# Tuning a nanobody against a peptidase C51 domain

The target is a bacterial peptidase C51 domain-containing protein.

Target sequence: MEWCACFVSWCYNQAGKSEPRFAGCEWQGVPWFQSRGQWGARGYENIAPGDAIFFDWDLDGVADHVGLVLGRDGSRVYTVEGNSGDACKIKSYDLNYQCIKGYGLMNW

Starting nanobody and first baseline, numbered sequentially like the target: QVQLQESGGGLVQPGGSLRLSCAASGSSIQYAFEGWYRQPPGKQREWVATILFDDRPFYADSVKGRFAISRDNAKNTVYLQMNDLKPEDTAVYYCNALTPSKFSWGQGTQVTVSS

Predicted complex (target, then binder):
């Protein structure tokens, strides 16, 4: 079970979405979006608040982490990301940051 | 379906203040977080501020120290207090939240900062 994936799923549930619901980034989260045609590659310009952002830290083709898109400020993508416990963190990345695997595009 | 209504925009002189309101109506008010966005003339919509479900606020660098986001749960309303306004803050302001529909973007409210 991956805490980042549970956090994202929890946020979707709080917003009234019963799906997606996943505890694993690569094995559940990524396929859920890709199989529905709801995937944006790194650099995708039409990301929106509430979309998922998936990361591949070691560039092995396997997603390691997921967060939620808050929005963009210029070329920076702002995210909220969960960790164990009650904490969440706001982080930012360049839109073309090499460790961004892609985006799960929510259909609300 | 939840609907969001922005209000409070207007014409103001540089250095002035405005308070924007984002009122939610509909059958669901369960939001993970709520945010303000703006679209300056001829530019893409950009993030301004977010308030989390536990009331922690976050701001874009361009507005830190001047803008304050807050929530009144009794009124299902989120506010954006904008102080020390500058001409570059001129934009249509939108609110949005995690909702069942992406069409929760409304018409927005125009803020014009001009002498």
């Amino acid at each position: 079970m991956e805490w980042c994936a549970c956090f994202v799923s929890w946020c979707y549930n709080q917003a009234g979405k019963s799906e997606p619901r996943f505890a694993g980034c690569e094995w559940q989260g990524v396929p859920w979006f890709q199989s529905r045609g709801q995937w944006g590659a790194r650099g995708y310009e039409n990301i929106a608040p509430g979309d998922a952002i998936f990361f591949d830290w070691d560039l092995d083709g396997v997603a390691d982490h997921v967060g939620l898109v808050l929005g963009r400020d210029g070329s920076r993508v702002y995210t909220v990301e969960g960790n164990s416990g009650d904490a969440c963190k706001i982080k930012s990345y360049d839109l073309n940051y090499q460790c961004i695997k892609g985006y799960g595009l929510m259909n609300w | 379906q939840v609907q969001l209504q922005e209000s409070g925009g207007g014409l103001v002189q540089p250095g002035g203040s405005l308070r924007l309101s984002c009122a939610a109506s509909g059958s669901s008010i369960q939001y993970a977080f709520e945010g303000w966005y703006r679209q300056p003339p001829g530019k893409q919509r950009e993030w301004v501020a977010t308030i989390l479900f536990d009331d922690r606020p976050f701001y874009a660098d361009s507005v830190k120290g001047r803008f304050a986001i807050s929530r009144d749960n009794a009124k299902n309303t989120v506010y954006l207090q904008m102080n020390d306004l500058k001409p570059e803050d001129t934009a249509v302001y939108y609110c949005n939240a995690l909702t069942p529909s992406k069409f929760s973007w409304g018409q927005g409210t125009q803020v014009t900062v001009s002498s």

Every structure here, and every verdict on whether binding rises, falls or holds, is computed rather than measured.

## Mutant 1

Is Pro57Thr likely to make the binder stickier toward the target?

Result: No, predicted binding is weaker. Pro57, in the binder's CDR2, has no steady target contact, yet the mutant has no reliable bound structure. Proline's ring may help by holding the loop in shape.

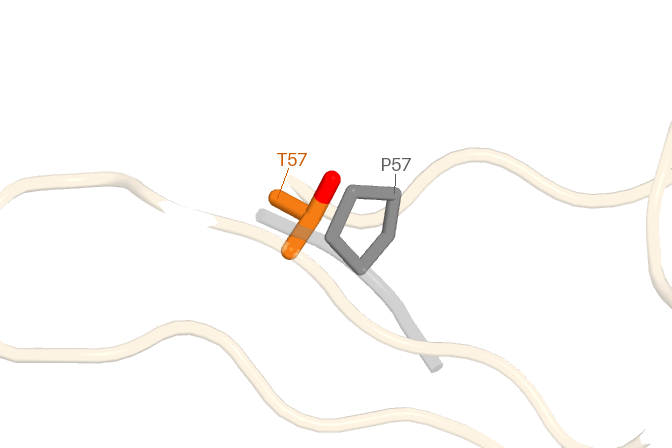
Pro57Thr, with the old side chain gray and the new orange; target residues, blue in these close-ups, are too distant to appear here. Each close-up shows one of several predicted models, with close polar atoms joined by dashes; the text goes by what most predictions agree on, which may be fewer bonds.

## Mutant 2

Following Phe58Ala + Pro100Gly + Ser101Gly, how does the binder compare with the baseline?

Result: It is predicted to bind better and becomes the baseline. In CDR2, Ala58 keeps phenylalanine's contact with target Ile90, and binder Leu52 joins it. In CDR3, position 100 still only grazes target Ala15, while position 101 trades a light touch on target Trp108 for a backbone hydrogen bond with Ala15, perhaps allowed by glycine's flexibility.

Binder Glu46 also escapes the like charge of target Asp73, though binder Leu98 stops packing against Ala15. No single substitution can take the credit.

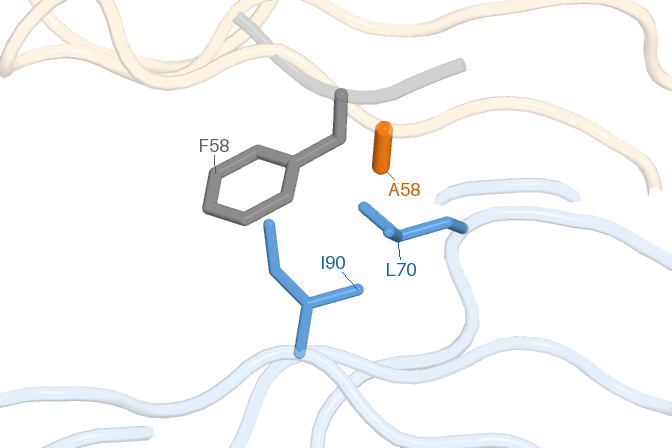
Phe58Ala beside target Leu70 and Ile90.

## Mutant 3

Does Thr50Met + Phe53Trp cost us anything in binding?

Result: Yes, the prediction is weaker binding. In CDR2, Met50 keeps threonine's contact with target Leu70, and Trp53 adds target Cys11 to phenylalanine's partners, Phe7 and Trp10. Binder Asp61 gains a salt bridge with target Arg76, but binder Trp105 leaves target Pro49. The contacts do not clearly explain the decline.

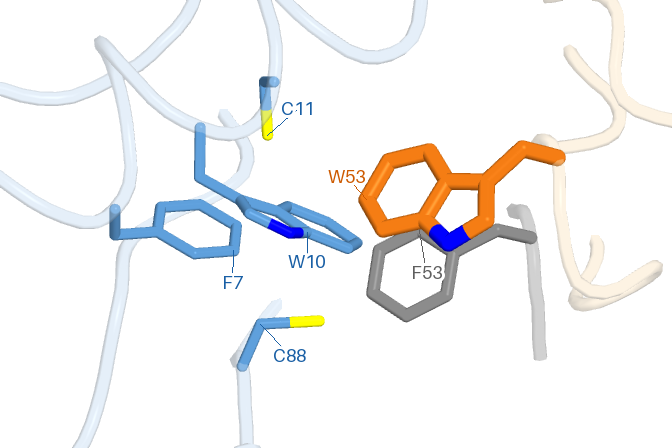
Phe53Trp with target Phe7, Trp10, Cys11 and Cys88.

## Mutant 4

Does Thr50Met + Arg56Leu leave binding intact?

Result: No, modelled binding is badly impaired, with no dependable placement on the target. In the baseline, Thr50 rests on target Leu70, and Arg56 in CDR2 both packs against target Cys88 and hydrogen-bonds to its backbone. A leucine side chain cannot form such a bond, which may contribute.

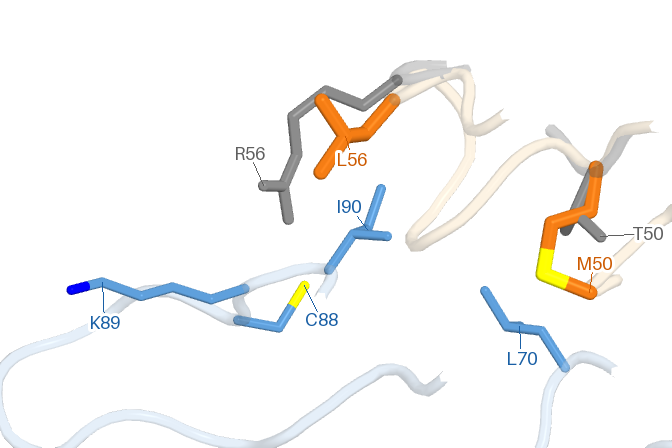
Thr50Met + Arg56Leu laid onto the baseline pose, near target Leu70, Cys88 and Ile90.

## Mutant 5

True or false: Tyr31Gln + Leu98Ser would boost affinity.

Result: False; predicted affinity stays about level, and the baseline stands. Position 31 in CDR1 only brushes target Gln14 either way. In CDR3, Ser98 gives up leucine's packing against target Trp108 and merely grazes Ala15, suggesting that this contact is dispensable here.

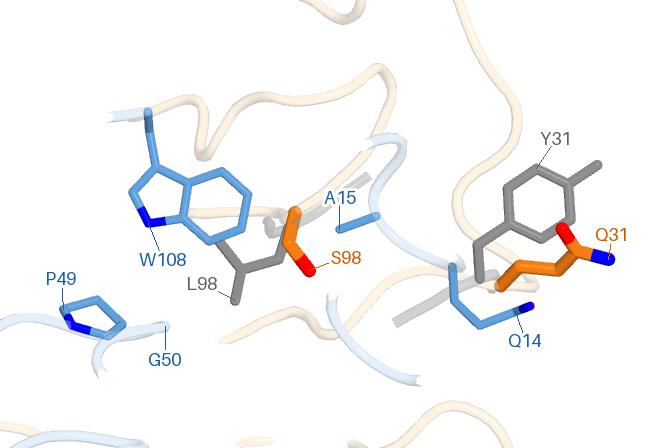
Tyr31Gln + Leu98Ser with target Gln14, Ala15 and Trp108.

## Mutant 6

I'm curious: does Phe33Leu + Thr50Ile + Arg56Lys hold the target more firmly than the baseline does?

Result: No, far less firmly in the prediction, and the binder's position becomes uncertain. Phe33 in CDR1 normally lies against target Leu68 and Val80, which the smaller leucine may cover poorly. Thr50 and Arg56, the partners of target Leu70 and Cys88, change too, so blame cannot be assigned.

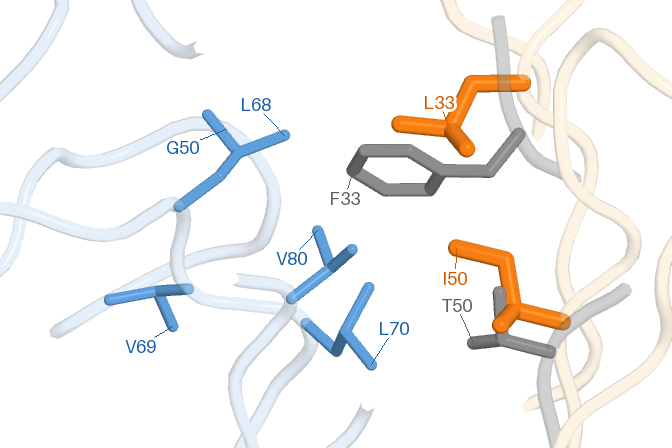
Phe33Leu + Thr50Ile near target Leu68, Leu70 and Val80.

## Mutant 7

Is Phe33Val + Arg56Met likely to make the binder stickier?

Result: No, it is expected to be much less sticky, and no convincing complex emerges. Valine offers still less surface to target Leu68 and Val80. Methionine is long but lacks arginine's hydrogen-bond donors for target Cys88.

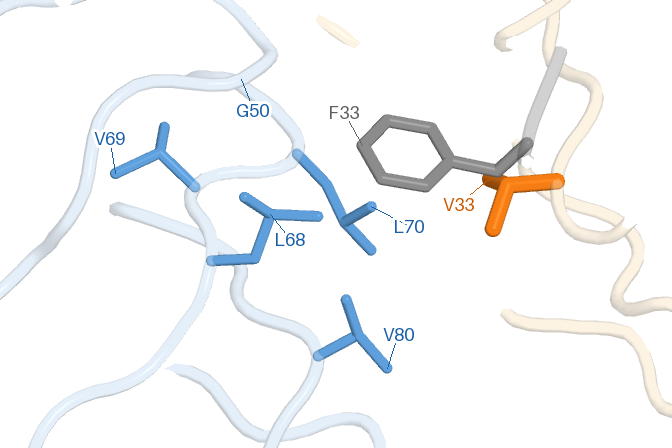
Phe33Val near target Leu68, Leu70 and Val80.

## Mutant 8

How does Leu52Tyr + Phe53Tyr compare with the baseline?

Result: It is predicted to bind far worse, with no trustworthy pose. These CDR2 neighbors normally meet nonpolar surfaces: Leu52 lies on target Val80 and Ile90, and Phe53 on target Phe7 and Trp10. Tyrosine adds a hydroxyl at both and bulk at 52, possibly spoiling the fit.

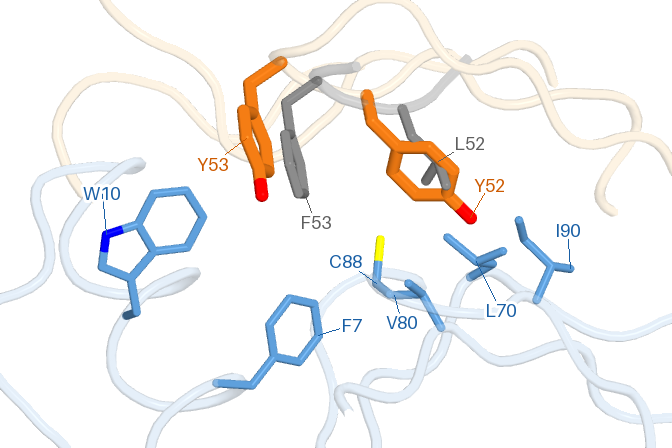
Leu52Tyr + Phe53Tyr with target Phe7, Trp10, Val80 and Ile90.

## Mutant 9

Does Phe33Pro + Leu52Tyr cost us anything?

Result: Yes, computed binding falls steeply, and the binder cannot be placed with confidence. Both original residues touch target Val80. Proline removes an aromatic ring and constrains the backbone, while tyrosine may crowd the same patch.

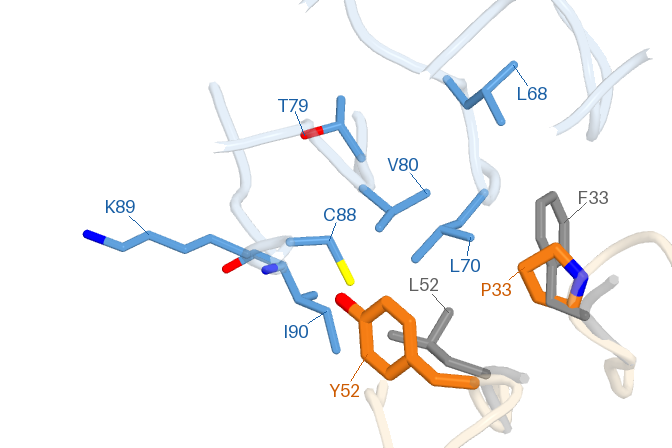
Phe33Pro + Leu52Tyr laid onto the baseline pose, near target Leu68, Val80 and Ile90.

## Mutant 10

Does binding survive Tyr31Trp + Arg56Lys + Leu98Phe intact?

Result: No, predicted binding is impaired. Trp31 loses tyrosine's faint contact with target Gln14, while Phe98 keeps target Trp108 and adds Ala15. Lys56 has no steady contact, forfeiting both the packing and the hydrogen bond at target Cys88. Positive charge alone apparently does not reproduce arginine's interaction.

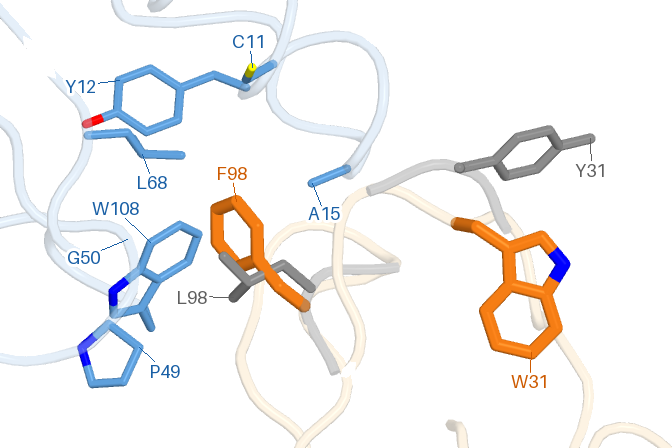
Tyr31Trp + Leu98Phe with target Cys11, Ala15, Pro49 and Trp108.

## Mutant 11

True or false: Leu52Phe + Gly101Arg would raise affinity.

Result: False; predicted affinity drops sharply, and the bound arrangement is unresolved. Phenylalanine may be too bulky for Leu52's place against target Val80 and Ile90, even without a hydroxyl. Arginine might also disturb the backbone shape that lets Gly101 bond with target Ala15.

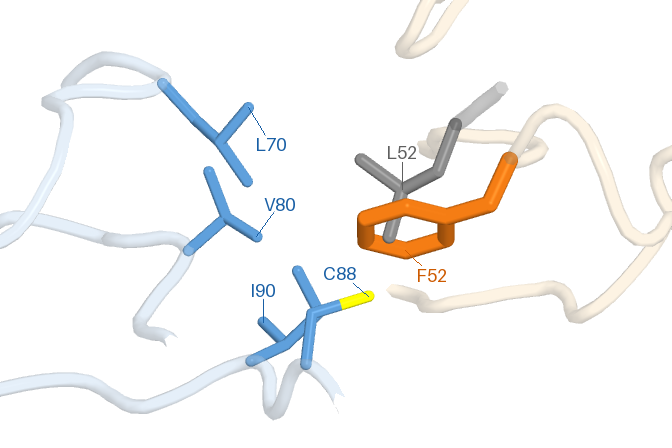
Leu52Phe near target Leu70, Val80 and Ile90.

## Mutant 12

Would you expect Leu52Gln + Asp54Leu + Gly100Ala to hold the target more firmly?

Result: No, the modelled grip is far weaker, with no credible pose. Glutamine replaces the leucine against target Val80 and Ile90 with a polar amide. Asp54 in CDR2 has no steady contact and Gly100 only skims target Ala15, though either could influence loop shape.

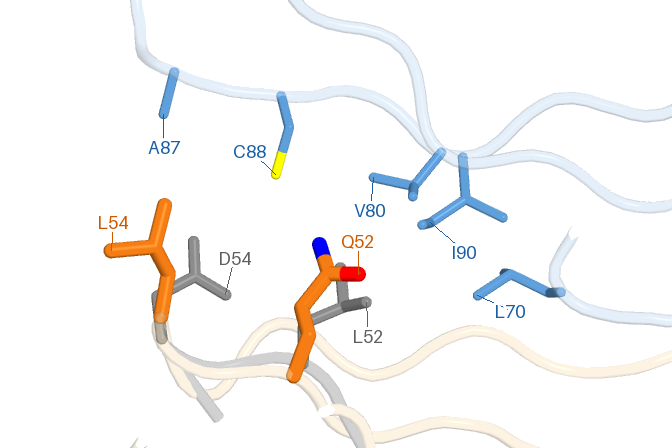
Leu52Gln + Asp54Leu near target Val80, Cys88 and Ile90.

## Mutant 13

Is Ala32Gly + Leu52Tyr + Leu98Met likely to be stickier?

Result: No, likely far less sticky, and the model finds no reliable placement. Ala32 in CDR1 has no steady contact in the baseline, and methionine preserves the nonpolar character of Leu98, which meets target Trp108. Leu52Tyr, recurring in heavy losses, is the natural suspect, though it is never tested alone.

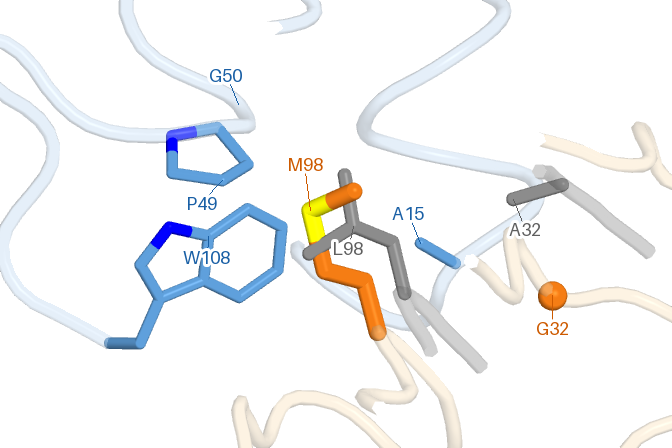
Ala32Gly + Leu98Met near target Ala15, Pro49 and Trp108.

## Mutant 14

Following Arg56Gly + Leu98Arg, how does binding compare with the baseline?

Result: It is computed to be much worse, without a well-defined complex. Glycine removes the whole side chain that engages target Cys88. Arginine at 98 brings length and charge into a largely nonpolar area beside target Trp108, and either change could be responsible.

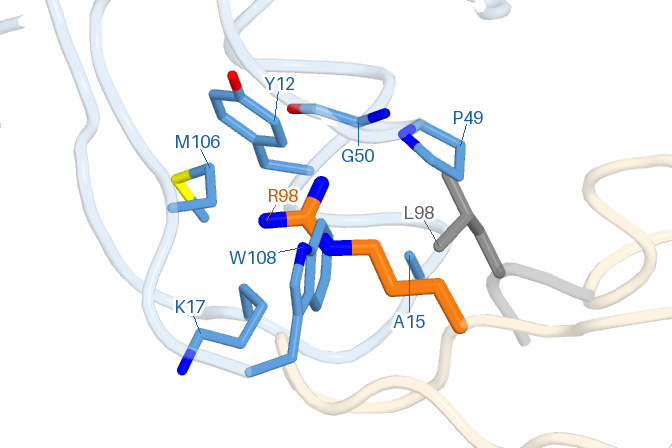
Leu98Arg laid onto the baseline pose, near target Ala15, Lys17, Pro49 and Trp108.

## Mutant 15

Does Asp54Asn cost us any binding?

Result: No, predicted binding roughly holds, and we keep the baseline. Neither residue has a steady target contact, so the charge here seems unimportant. Elsewhere, binder Leu52 slips off target Ile90 and binder Glu46 nears target Asp73, with little net effect.

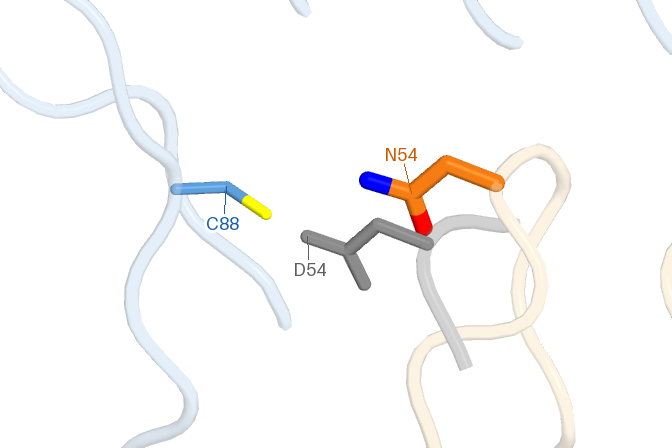
Asp54Asn with target Cys88.

## Mutant 16

Does Phe103Leu leave binding intact?

Result: Yes, and predicted binding improves greatly, making this the new baseline. Phe103 in CDR3 packs against target Pro49 and Trp108. Leu103 keeps Trp108, while binder Leu98 now reaches Pro49. The gain belongs to this one substitution, perhaps because the smaller side chain lets the two leucines share the patch more comfortably.

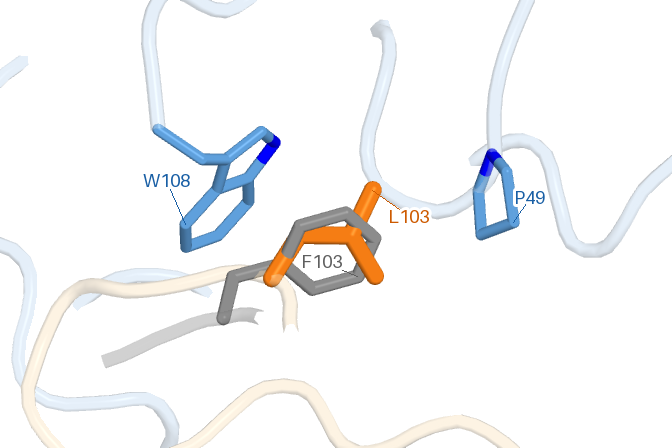
Phe103Leu with target Pro49 and Trp108.

## Mutant 17

True or false: Leu52Glu + Leu98Trp would boost affinity.

Result: False; predicted affinity falls a long way, and the binder docks differently. Leu52 in this baseline lightly touches target Leu70, Val80, Cys88 and Ile90. Glu52 instead packs and hydrogen-bonds with target Tyr78, near the like charge of Asp73. Position 98 moves from target Pro49 and Trp108 to Leu70 and Val80, suggesting that the original site cannot accommodate this pair.

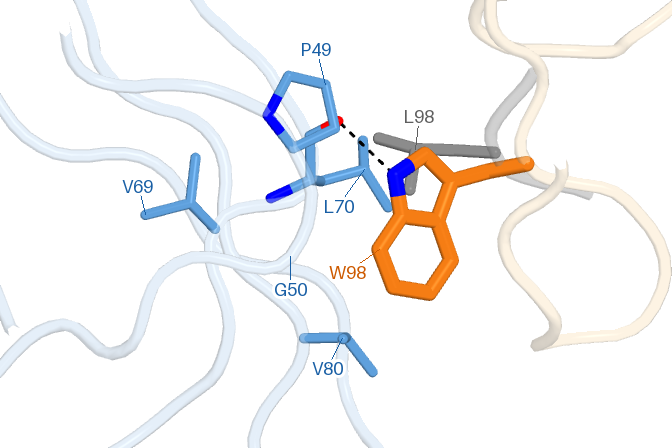
Leu98Trp, with the old binder laid onto the new pose, near target Pro49, Leu70 and Val80.

## Mutant 18

I wonder, does Leu98Phe + Gly101Pro leave the target more firmly bound?

Result: No, much less firmly by prediction. Phe98 leaves target Pro49 but spreads across Cys11, Tyr12, Ala15, Gly50, Leu68 and Trp108. Pro101 loses glycine's backbone hydrogen bond with target Ala15 and only brushes that region. Proline is rigid and has no backbone NH, so a distorted loop may outweigh the extra packing.

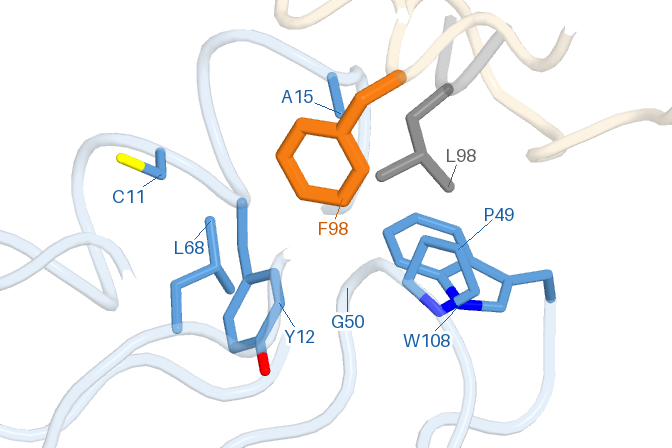
Leu98Phe with target Cys11, Tyr12, Ala15, Leu68 and Trp108.

## Mutant 19

Is Ala32Leu + Lys102Arg likely to make the binder stickier?

Result: Yes, it is predicted to be stickier, and both substitutions are kept. Where Ala32 has no steady contact, leucine reaches Cys11 and Ala15 on a target helix. Binder Phe33 gives up Cys11 and gains target Leu70, and binder Asp61 meets target Tyr78. Position 102 in CDR3 barely reaches target Trp108 either way, so Leu32 is the likelier contributor, though it is not isolated.

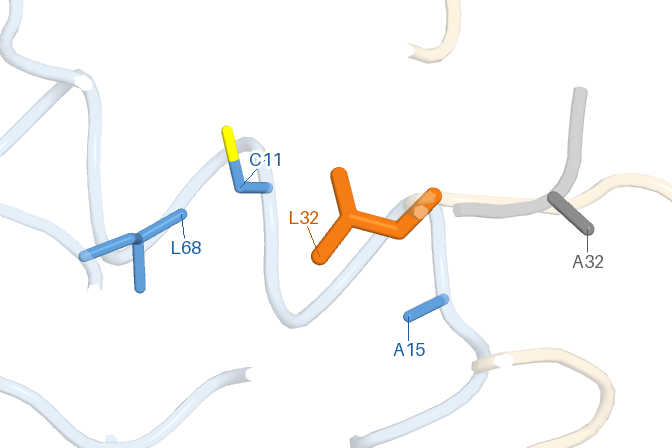
Ala32Leu with target Cys11, Ala15 and Leu68.

## What this target wants

The best design is mutant 19, carrying Ala32Leu + Phe58Ala + Pro100Gly + Ser101Gly + Lys102Arg + Phe103Leu. It is predicted to bind far better than the start, with a confidently modelled interface.

Final sequence: QVQLQESGGGLVQPGGSLRLSCAASGSSIQYLFEGWYRQPPGKQREWVATILFDDRPAYADSVKGRFAISRDNAKNTVYLQMNDLKPEDTAVYYCNALTGGRLSWGQGTQVTVSS

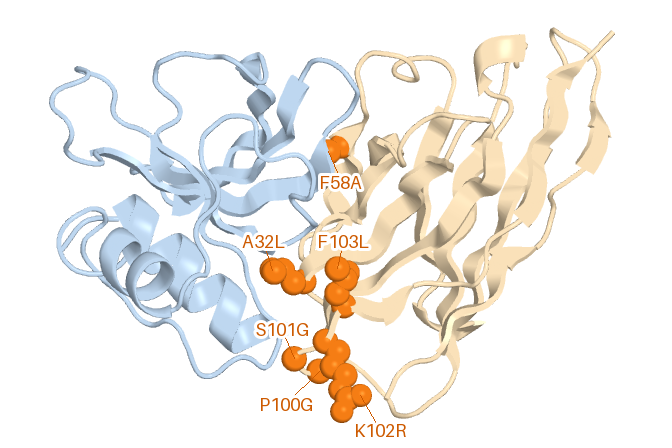
The final complex, with the target pale blue, the binder pale orange and the changed side chains as orange spheres.

The predictions favor nonpolar side chains of well-matched size. On the target's strands, binder Phe33 covers Leu68, Leu70 and Val80, binder Thr50 meets Leu70, and binder Leu52 and Ala58 meet Ile90. On its helix, binder Phe53 lies against Phe7 and Trp10, and binder Leu32 against Cys11 and Ala15. Leucines at 98 and 103 share target Pro49 and Trp108, with leucine clearly preferred over phenylalanine at 103.

They also favor hydrogen bonds to the target's backbone: from binder Arg56 to Cys88, and from the flexible Gly100 and Gly101 to Ala15. The untested framework residues Tyr37 and Trp47 add backbone-directed bonds to target Leu70 and Arg72, respectively.

The predictions argue against replacing Pro57. They also disfavor shrinking Phe33, enlarging Thr50, putting aromatic or polar residues at 52, replacing Phe53, Arg56 or Gly101, and adding bulk at 98, although these warnings all come from combined substitutions. More contacts alone do not ensure better predicted binding.